# Reading a nanobody interface with a PRELI/MSF1 domain

The target is a PRELI/MSF1 domain-containing protein from Tetrapoda.

Target sequence: MGVVLDVKNVYRYPFQEVVNSYLNKFSILNVPNVYLEEESWLDMKTRVMTLKSRCLTWAQYASLNEESVYRECKDNPNWTEFIQRGTISITGAGILNCVLETFAYTFLKQGVKKSISIMETILQERYGCPFS

Starting nanobody, numbered sequentially along the chain: QVQLVESGGGLVQAGGSLRLSCAASGSISSMNIMGWYRQAPGKQRELVAAINTEGITKYADSVKGRFTISRDNAKNTVYLQMNSLKPGDTAVYYCNLLDFIGYALYDYWGQGTQVTVSS

This is the structural model for those sequences.
């Protein structure tokens, strides 16, 4: 059984700055032994970046996948929208399955909230105050 | 590295109460789940109760209404108040921590504390 979380956020920074910050994100994250498989597609003409990620670190317990889109906001070229679908399916955690399934939605929500916070920090440090 | 230290087990008569504690030492993230499992001789380890940092709980059906899980986030300590104990609650009780760091999941277990309920 799987759990799905859909998220939308707007970064108040232009598309290129958000893309650059995303690419720099892993050099700032200091989480040992985390392994991800990621595919990305970047189209600078349309200002869209699409990502598919799969967590490899705990694949024996669960399947965690994320599909994300970053794109320039139609109404404001200084802003970038972020849309993500995260899915988690607990399969191999043994006696932990019930606990992980019970809390999976909260985990996804907390995880994406933290990821957005990290991006905001990187954006602020690299590019200063957000556009209003 | 995280270590879990359980305490509070012992011998009690049926109908009595015990309070288990488990303190996590070391660095853990703000995204974690602490809980208690138990294993009686010849049986599989089973969930008793779990609690996340927001206070959302899960209980096994066999203990609902009798056991209460709580936690102190500042001390990284989880408690299990066990009331109206029955001989069937006799088991080794293990503390568990599920710590979520980014996309990683780390699970830690205590060494267990014996709870014995005499009839």
């Amino acid at each position: 059984m799987g759990v799905v979380l859909d998220v939308k956020n707007v970064y108040r920074y232009p598309f290129q700055e958000v893309v650059n910050s995303y690419l720099n994100k892993f050099s700032i994250l200091n989480v040992p032994n985390v392994y991800l498989e990621e595919e990305s597609w970047l189209d600078m003409k349309t200002r869209v970046m699409t990502l598919k990620s799969r967590c490899l670190t705990w694949a024996q317990y669960a399947s965690l996948n994320e599909e994300s889109v970053y794109r320039e906001c139609k109404d404001n070229p200084n802003w970038t929208e972020f849309i993500q679908r995260g899915t988690i399916s607990i399969t191999g955690a043994g006696i932990l399955n019930c606990v992980l399934e019970t809390f999976a939605y909260t985990f996804l929500k907390q995880g994406v909230k933290k990821s957005i916070s990290i991006m905001e920090t990187i954006l602020q440090e690299r590019y200063g105050c957000p556009f209003s | 590295q995280v270590q879990l230290v359980e305490s509070g087990g012992g011998l009690v008569q049926a109908g009595g109460s015990l309070r288990l504690s488990c303190a996590a030492s070391g660095s853990i993230s703000s995204m974690n789940i602490m809980g208690w499992y138990r294993q009686a001789p010849g049986k599989q380890r089973e969930l008793v109760a779990a609690i996340n940092t927001e206070g959302i709980t899960k209980y096994a059906d066999s203990v609902k209404g009798r056991f209460t899980i709580s936690r102190d986030n500042a001390k990284n300590t989880v408690y299990l108040q066990m009331n109206s104990l029955k001989p069937g609650d006799t088991a080794v009780y293990y503390c568990n921590l599920l710590d979520f760091i980014g996309y990683a999941l780390y699970d830690y277990w205590g060494q267990g504390t014996q709870v014995t309920v005499s009839s």

Every structure and binding effect described here is predicted by computation, not measured.

## The base of CDR3 and its neighbouring loops

Binder Asp107, in CDR3, lies against target Leu96. Is D107F likely to strengthen binding over the parent, the best design so far?

Result: No, it is probably neutral. The variant has no reliable pose, so what the ring touches is unknown. The starting design remains the parent.

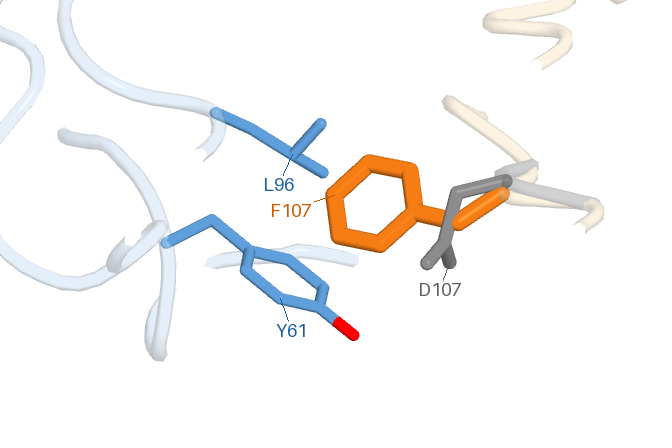
D107F, overlaid on the parent's pose near target Tyr61 and Leu96, with the old side chain gray, the new one orange and target residues blue. The close-ups each come from a single predicted structure, whose polar contacts are dashed; the description keeps to bonds found in a majority of the models.

Binder Met31, in CDR1, touches target Phe107, Gln110 and Gly111. Where does the M31Q variant stand relative to the parent?

Result: Level with it in predicted binding. The more polar glutamine keeps only the Phe107 contact, suggesting that the others contribute little. The change is not kept.

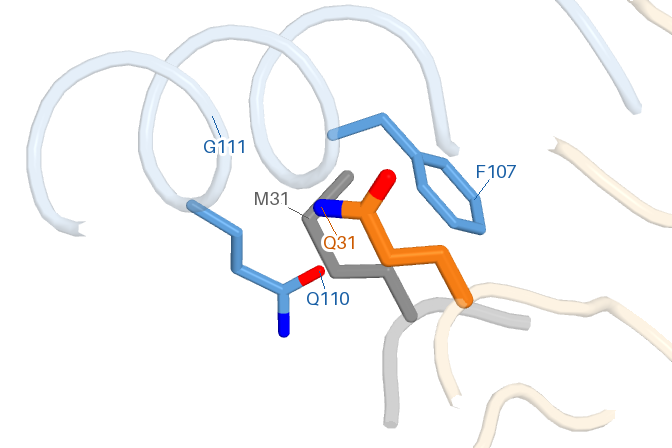
M31Q beside target Phe107, Gln110 and Gly111.

Binder Asn96, at the start of CDR3, only grazes target Leu96. Does predicted binding rise after N96R?

Result: No, it falls, and the pose becomes uncertain. A long, charged side chain may be hard to accommodate beside this nonpolar patch. Asn96 stays.

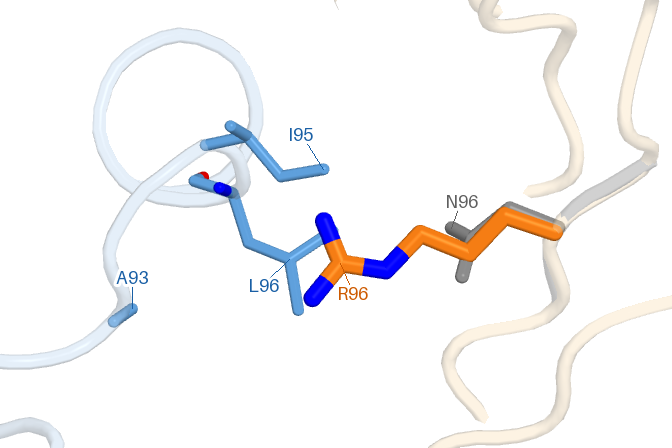
N96R, overlaid on the parent's pose near target Ala93, Ile95 and Leu96.

Binder Ile56, in CDR2, rests against target Phe103. Is I56V likely to strengthen binding?

Result: No, it is probably neutral. Valine still reaches Phe103, so isoleucine's extra carbon seems dispensable. The parent is unchanged.

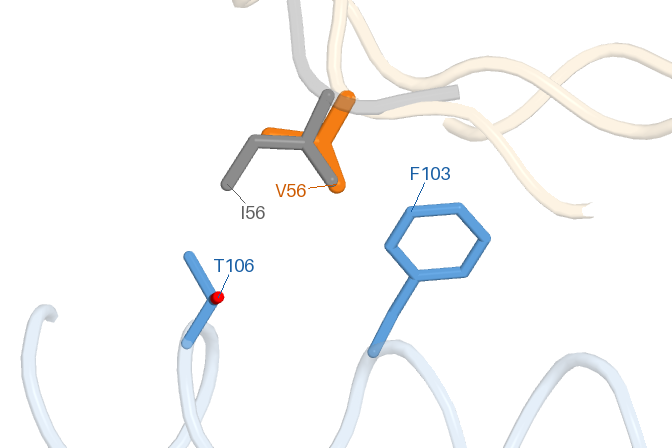
I56V beside target Phe103 and Thr106.

Binder Asn32, in CDR1, makes no consistent contact with the target. How does the N32I variant compare with the parent?

Result: It is ahead in predicted binding and becomes the parent. Ile32 has no consistent contact either, but the interface shifts elsewhere. Binder Tyr103 gains contact and a hydrogen bond with target Thr57, while binder Tyr37 and Leu98 lose target Leu96 and Leu100, respectively. The effect may be indirect, through loop shape; the contacts do not settle it.

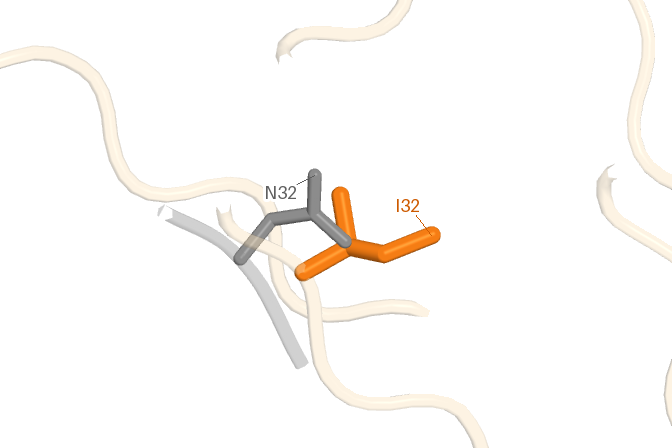
N32I, with no target residue close enough to be drawn.

## Around the target helix bearing Phe103 and Phe107

Binder Phe100, in CDR3, touches target Trp58, Leu100 and Phe107. Does predicted binding rise after F100Y?

Result: Yes, it rises, and the change is carried forward. Tyrosine keeps Trp58 and Phe107 and trades Leu100 for target Gln110. Binder Ile32 now meets target Thr106, Phe107 and Gln110, as binder Met31 loses the latter two. The hydroxyl may favor a position nearer polar surroundings, letting CDR1 settle differently against the helix.

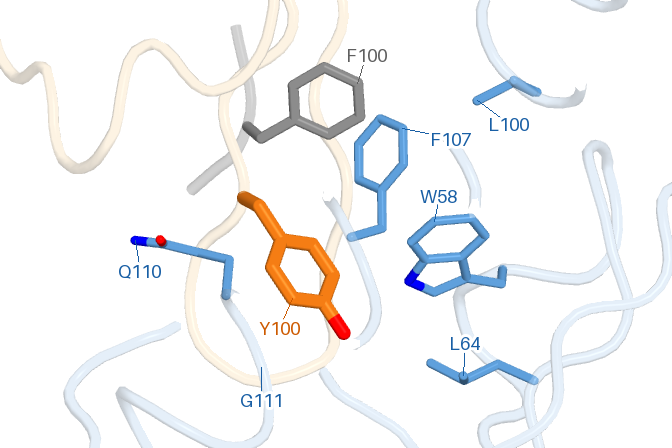
F100Y among target Trp58, Leu100, Phe107 and Gln110.

Binder Asn52, in CDR2, touches target Phe103 and hydrogen-bonds to target Thr106. Is N52Y likely to strengthen binding?

Result: No, it probably weakens it greatly, and no dependable pose emerges. A bulky ring plausibly crowds the helix and forfeits the hydrogen bond that the small amide makes. Asn52 stays.

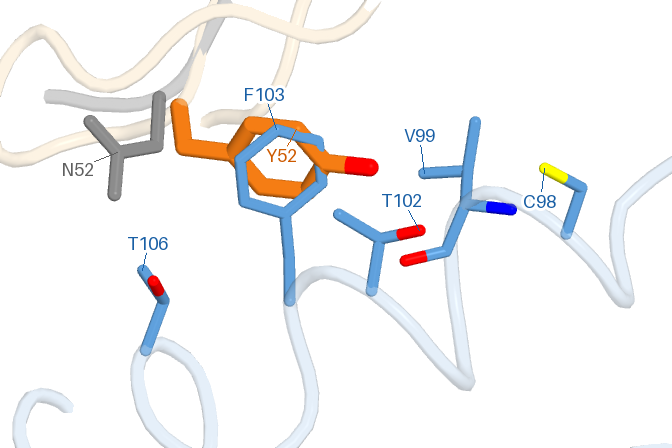
N52Y, overlaid on the parent's pose near target Thr102, Phe103 and Thr106.

Binder Leu98, in CDR3, contacts target Leu96. Where does the L98I variant stand against the parent?

Result: Level with it in predicted binding. Isoleucine keeps that contact and adds target Phe107, while binder Ala50 loses target Phe103. Either branched hydrocarbon appears to suit the site, and the parent keeps leucine.

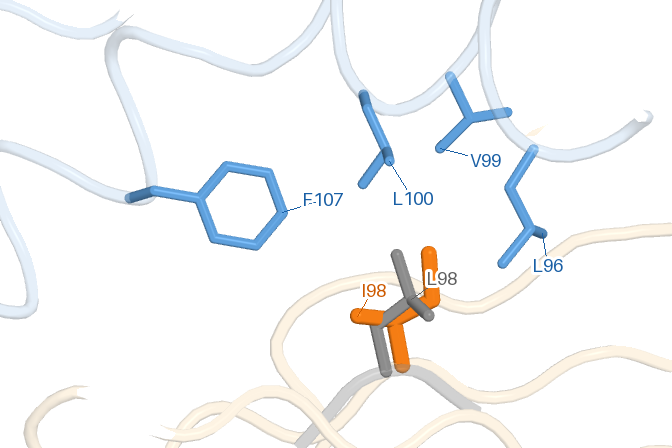
L98I among target Leu96, Val99, Leu100 and Phe107.

Binder Leu105, in CDR3, sits against target Trp58, Tyr61 and Phe107. Does predicted binding rise after L105H?

Result: No, it falls sharply, and the variant cannot be placed with confidence. Leucine suits these aromatic neighbours, whereas burying histidine's polar nitrogens probably carries a cost. The change is dropped.

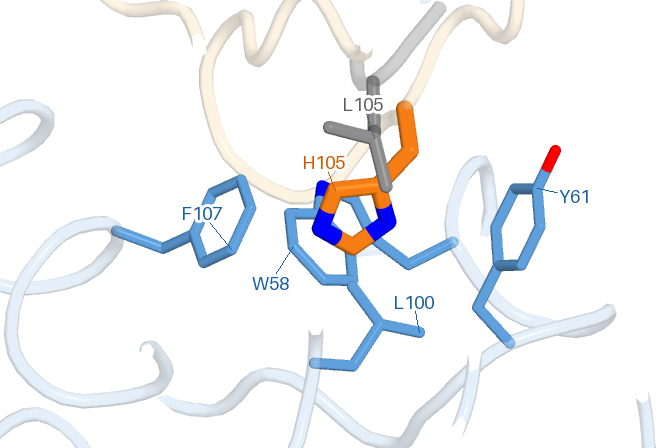
L105H, overlaid on the parent's pose near target Trp58, Tyr61 and Phe107.

Binder Leu98 still lies against target Leu96. Is L98H likely to strengthen binding?

Result: No, it probably weakens it greatly, leaving no trustworthy pose. Since isoleucine is tolerated here, the likely problem is a flat, polar ring among nonpolar side chains. Leu98 stays.

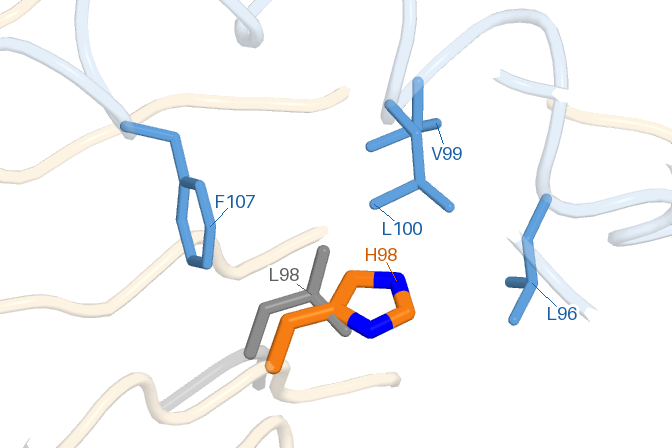
L98H near target Leu96, Val99, Leu100 and Phe107.

Binder Ala50, in CDR2, touches target Phe103, and binder Tyr100 touches target Trp58, Phe107 and Gln110. How does the A50S/Y100F variant compare with the parent?

Result: It is far behind in predicted binding, has no reliable pose, and is dropped. Y100F undoes an earlier gain, which probably explains part of the loss. Serine's hydroxyl may also sit poorly against Phe103, but A50S is not tested alone.

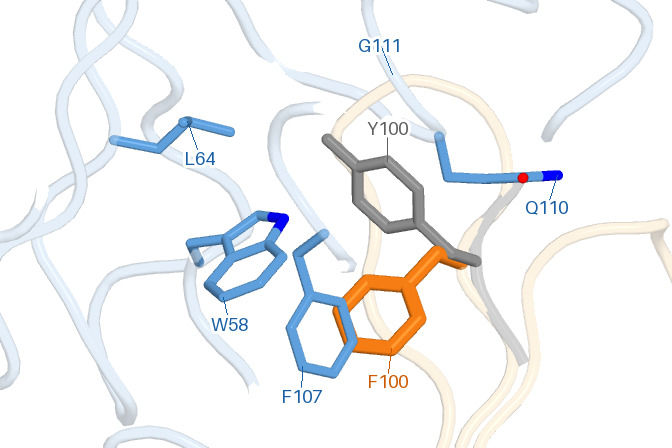
The Y100F change of this pair, overlaid on the parent's pose near target Trp58, Phe107 and Gln110.

## The CDR3 tip and contacts in CDR1 and CDR2

Binder Ala104, in CDR3, lightly brushes target Val31, Val34 and Trp58, while binder Tyr100 meets target Trp58, Phe107 and Gln110. Does predicted binding rise after Y100F/A104E?

Result: No, it falls sharply, and neither change is kept. Phe100 returns to target Leu100, and binder Ile32 loses its helix contacts. Glu104 only skims target Asn33, Thr57 and Trp58. A charge that is unwelcome near the valines may compound the reversal at position 100, though glutamate is not tested alone.

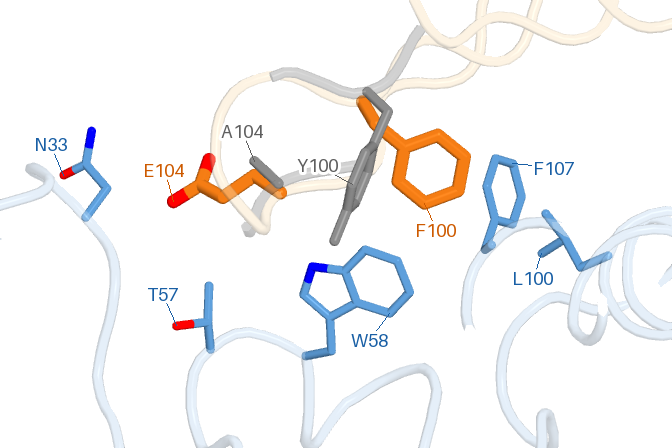
Y100F/A104E, with the parent overlaid on the new pose, near target Asn33, Thr57, Trp58, Leu100 and Phe107.

Binder Ile32 touches target Thr106, Phe107 and Gln110. Binder Tyr103, in CDR3, lies against target Leu36, Cys55, Leu64 and Glu66, and hydrogen-bonds with target Glu66 and Trp58. Is I32K/Y103R likely to strengthen binding?

Result: No, it probably weakens it greatly, and the pose is uncertain. Arginine might pair with Glu66 but would give up the ring's broad packing, and lysine brings a charge beside Phe107. Either could be responsible, and both are dropped.

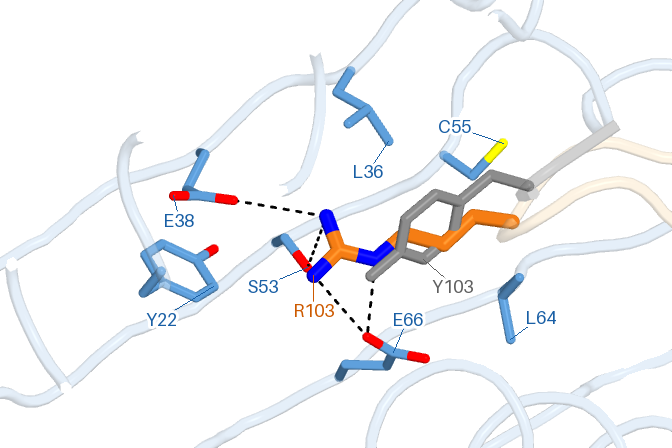
The Y103R change of this pair, near target Leu36, Glu38, Cys55, Leu64 and Glu66.

Binder Ile33, in CDR1, contacts target Val99, Phe103 and Phe107, while binder Gly102, in CDR3, just skims target Leu29 and Val31. Where does the I33V/G102F variant stand relative to the parent?

Result: It is ahead in predicted binding, and both changes are carried forward. Val33 keeps the same partners, and Phe102 presses against target Leu29, Val31 and Ile118. Binder Leu98 also gains target Phe107, while binder Tyr100 loses target Gln110. Filling nonpolar space that glycine leaves empty is a plausible reason, but neither change is isolated.

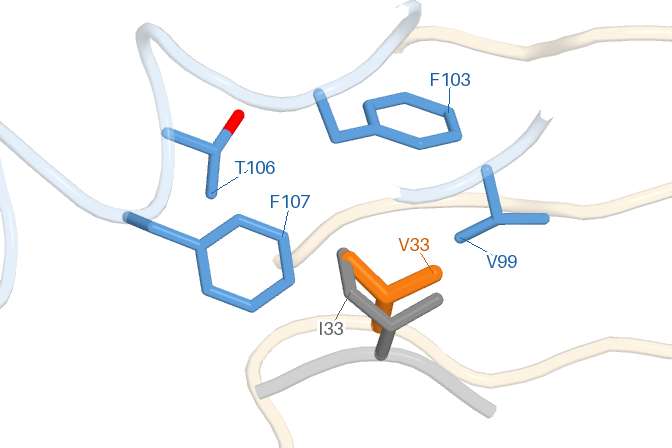
The I33V change of this pair, beside target Val99, Phe103, Thr106 and Phe107.

Binder Ile56 still rests against target Phe103. Does predicted binding rise after I56Y?

Result: No, it stays flat, and the parent is unchanged. Tyrosine makes only glancing contact with Phe103. Together with the neutral valine variant, this suggests that position 56 contributes little.

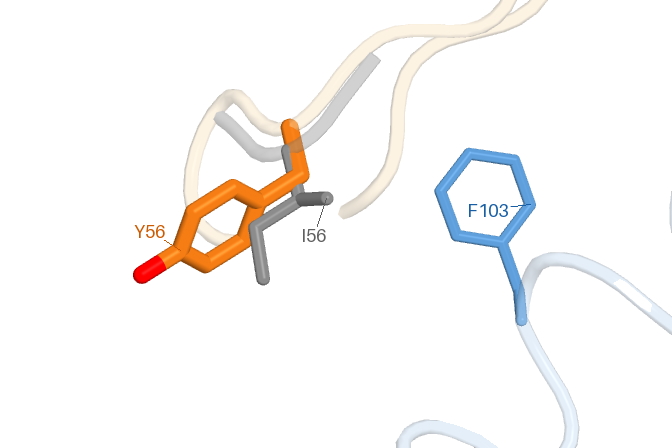
I56Y beside target Phe103.

In the parent, binder Ile56 touches target Phe103, and binder Ala104 grazes target Val31, Val34 and Thr57. Is I56Y/A104L likely to strengthen binding?

Result: Yes, likely, and by a large margin, so both changes are kept. Tyr56 again hardly meets Phe103, but Leu104 nestles among target Phe26, Val34, Leu36 and Cys55. Binder Tyr100 shifts from target Trp58 and Gly111 to Leu64 and Ile88. Because I56Y alone is neutral on the same parent, the gain points to A104L. Leucine appears to fill a hydrophobic pocket that alanine is too short to reach, which also fits the poor showing of the glutamate variant.

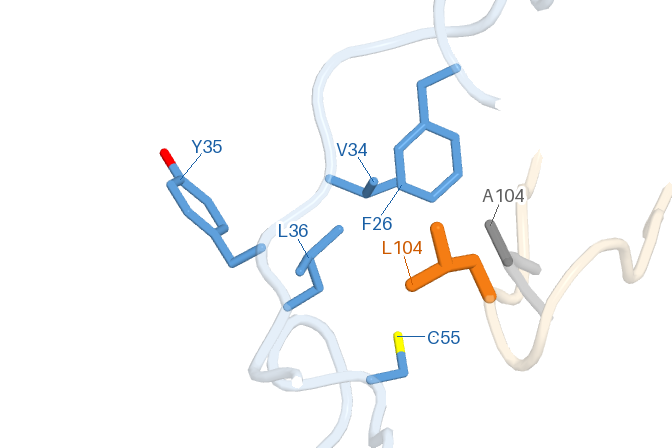
The A104L change, with the parent overlaid on the new pose, among target Phe26, Val34, Leu36 and Cys55.

## The whole interface

The best design carries N32I/I33V/I56Y/F100Y/G102F/A104L. It is predicted to bind far better than the starting nanobody, with a confidently modelled interface.

Final sequence: QVQLVESGGGLVQAGGSLRLSCAASGSISSMIVMGWYRQAPGKQRELVAAINTEGYTKYADSVKGRFTISRDNAKNTVYLQMNSLKPGDTAVYYCNLLDYIFYLLYDYWGQGTQVTVSS

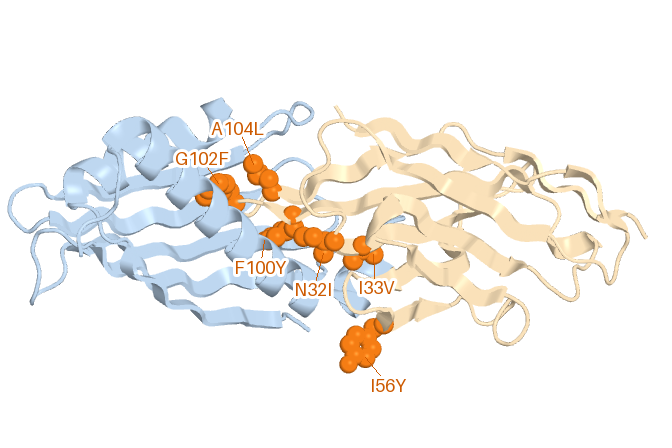
The final complex, with the target pale blue, the binder pale orange and the side chains that differ from the start shown as orange spheres.

The predictions favor a CDR3 rich in aromatic and aliphatic side chains. Leucine at binder position 104 suits the pocket at target Phe26, Val34, Leu36 and Cys55. Binder Phe102, gained together with Val33, ends up against target Tyr22, Ile118 and Met119. Binder Tyr103 combines packing on the target's strands with hydrogen bonds to target Glu38 and Glu66. Tyrosine is preferred over phenylalanine at binder position 100.

Along the target stretch from Ile95 to Phe107, the models favor compact nonpolar side chains: binder Ile32, Val33, Leu105, and leucine or isoleucine at 98. Binder Asn52 supplies a small polar partner for target Thr106, while framework residues Tyr37, Arg45, Leu47 and Trp109 cover the Ile95 end. Binder positions 31 and 56 tolerate the changes tried.

The predictions disfavor histidine at binder positions 98 and 105, tyrosine at 52 and arginine at 96. Serine at 50, glutamate at 104, lysine at 32 and arginine at 103 are also suspect, though each appears only in a pair. Overall, the modelled target rewards filling its hydrophobic pockets while keeping charge out of them and preserving the nearby hydrogen bonds.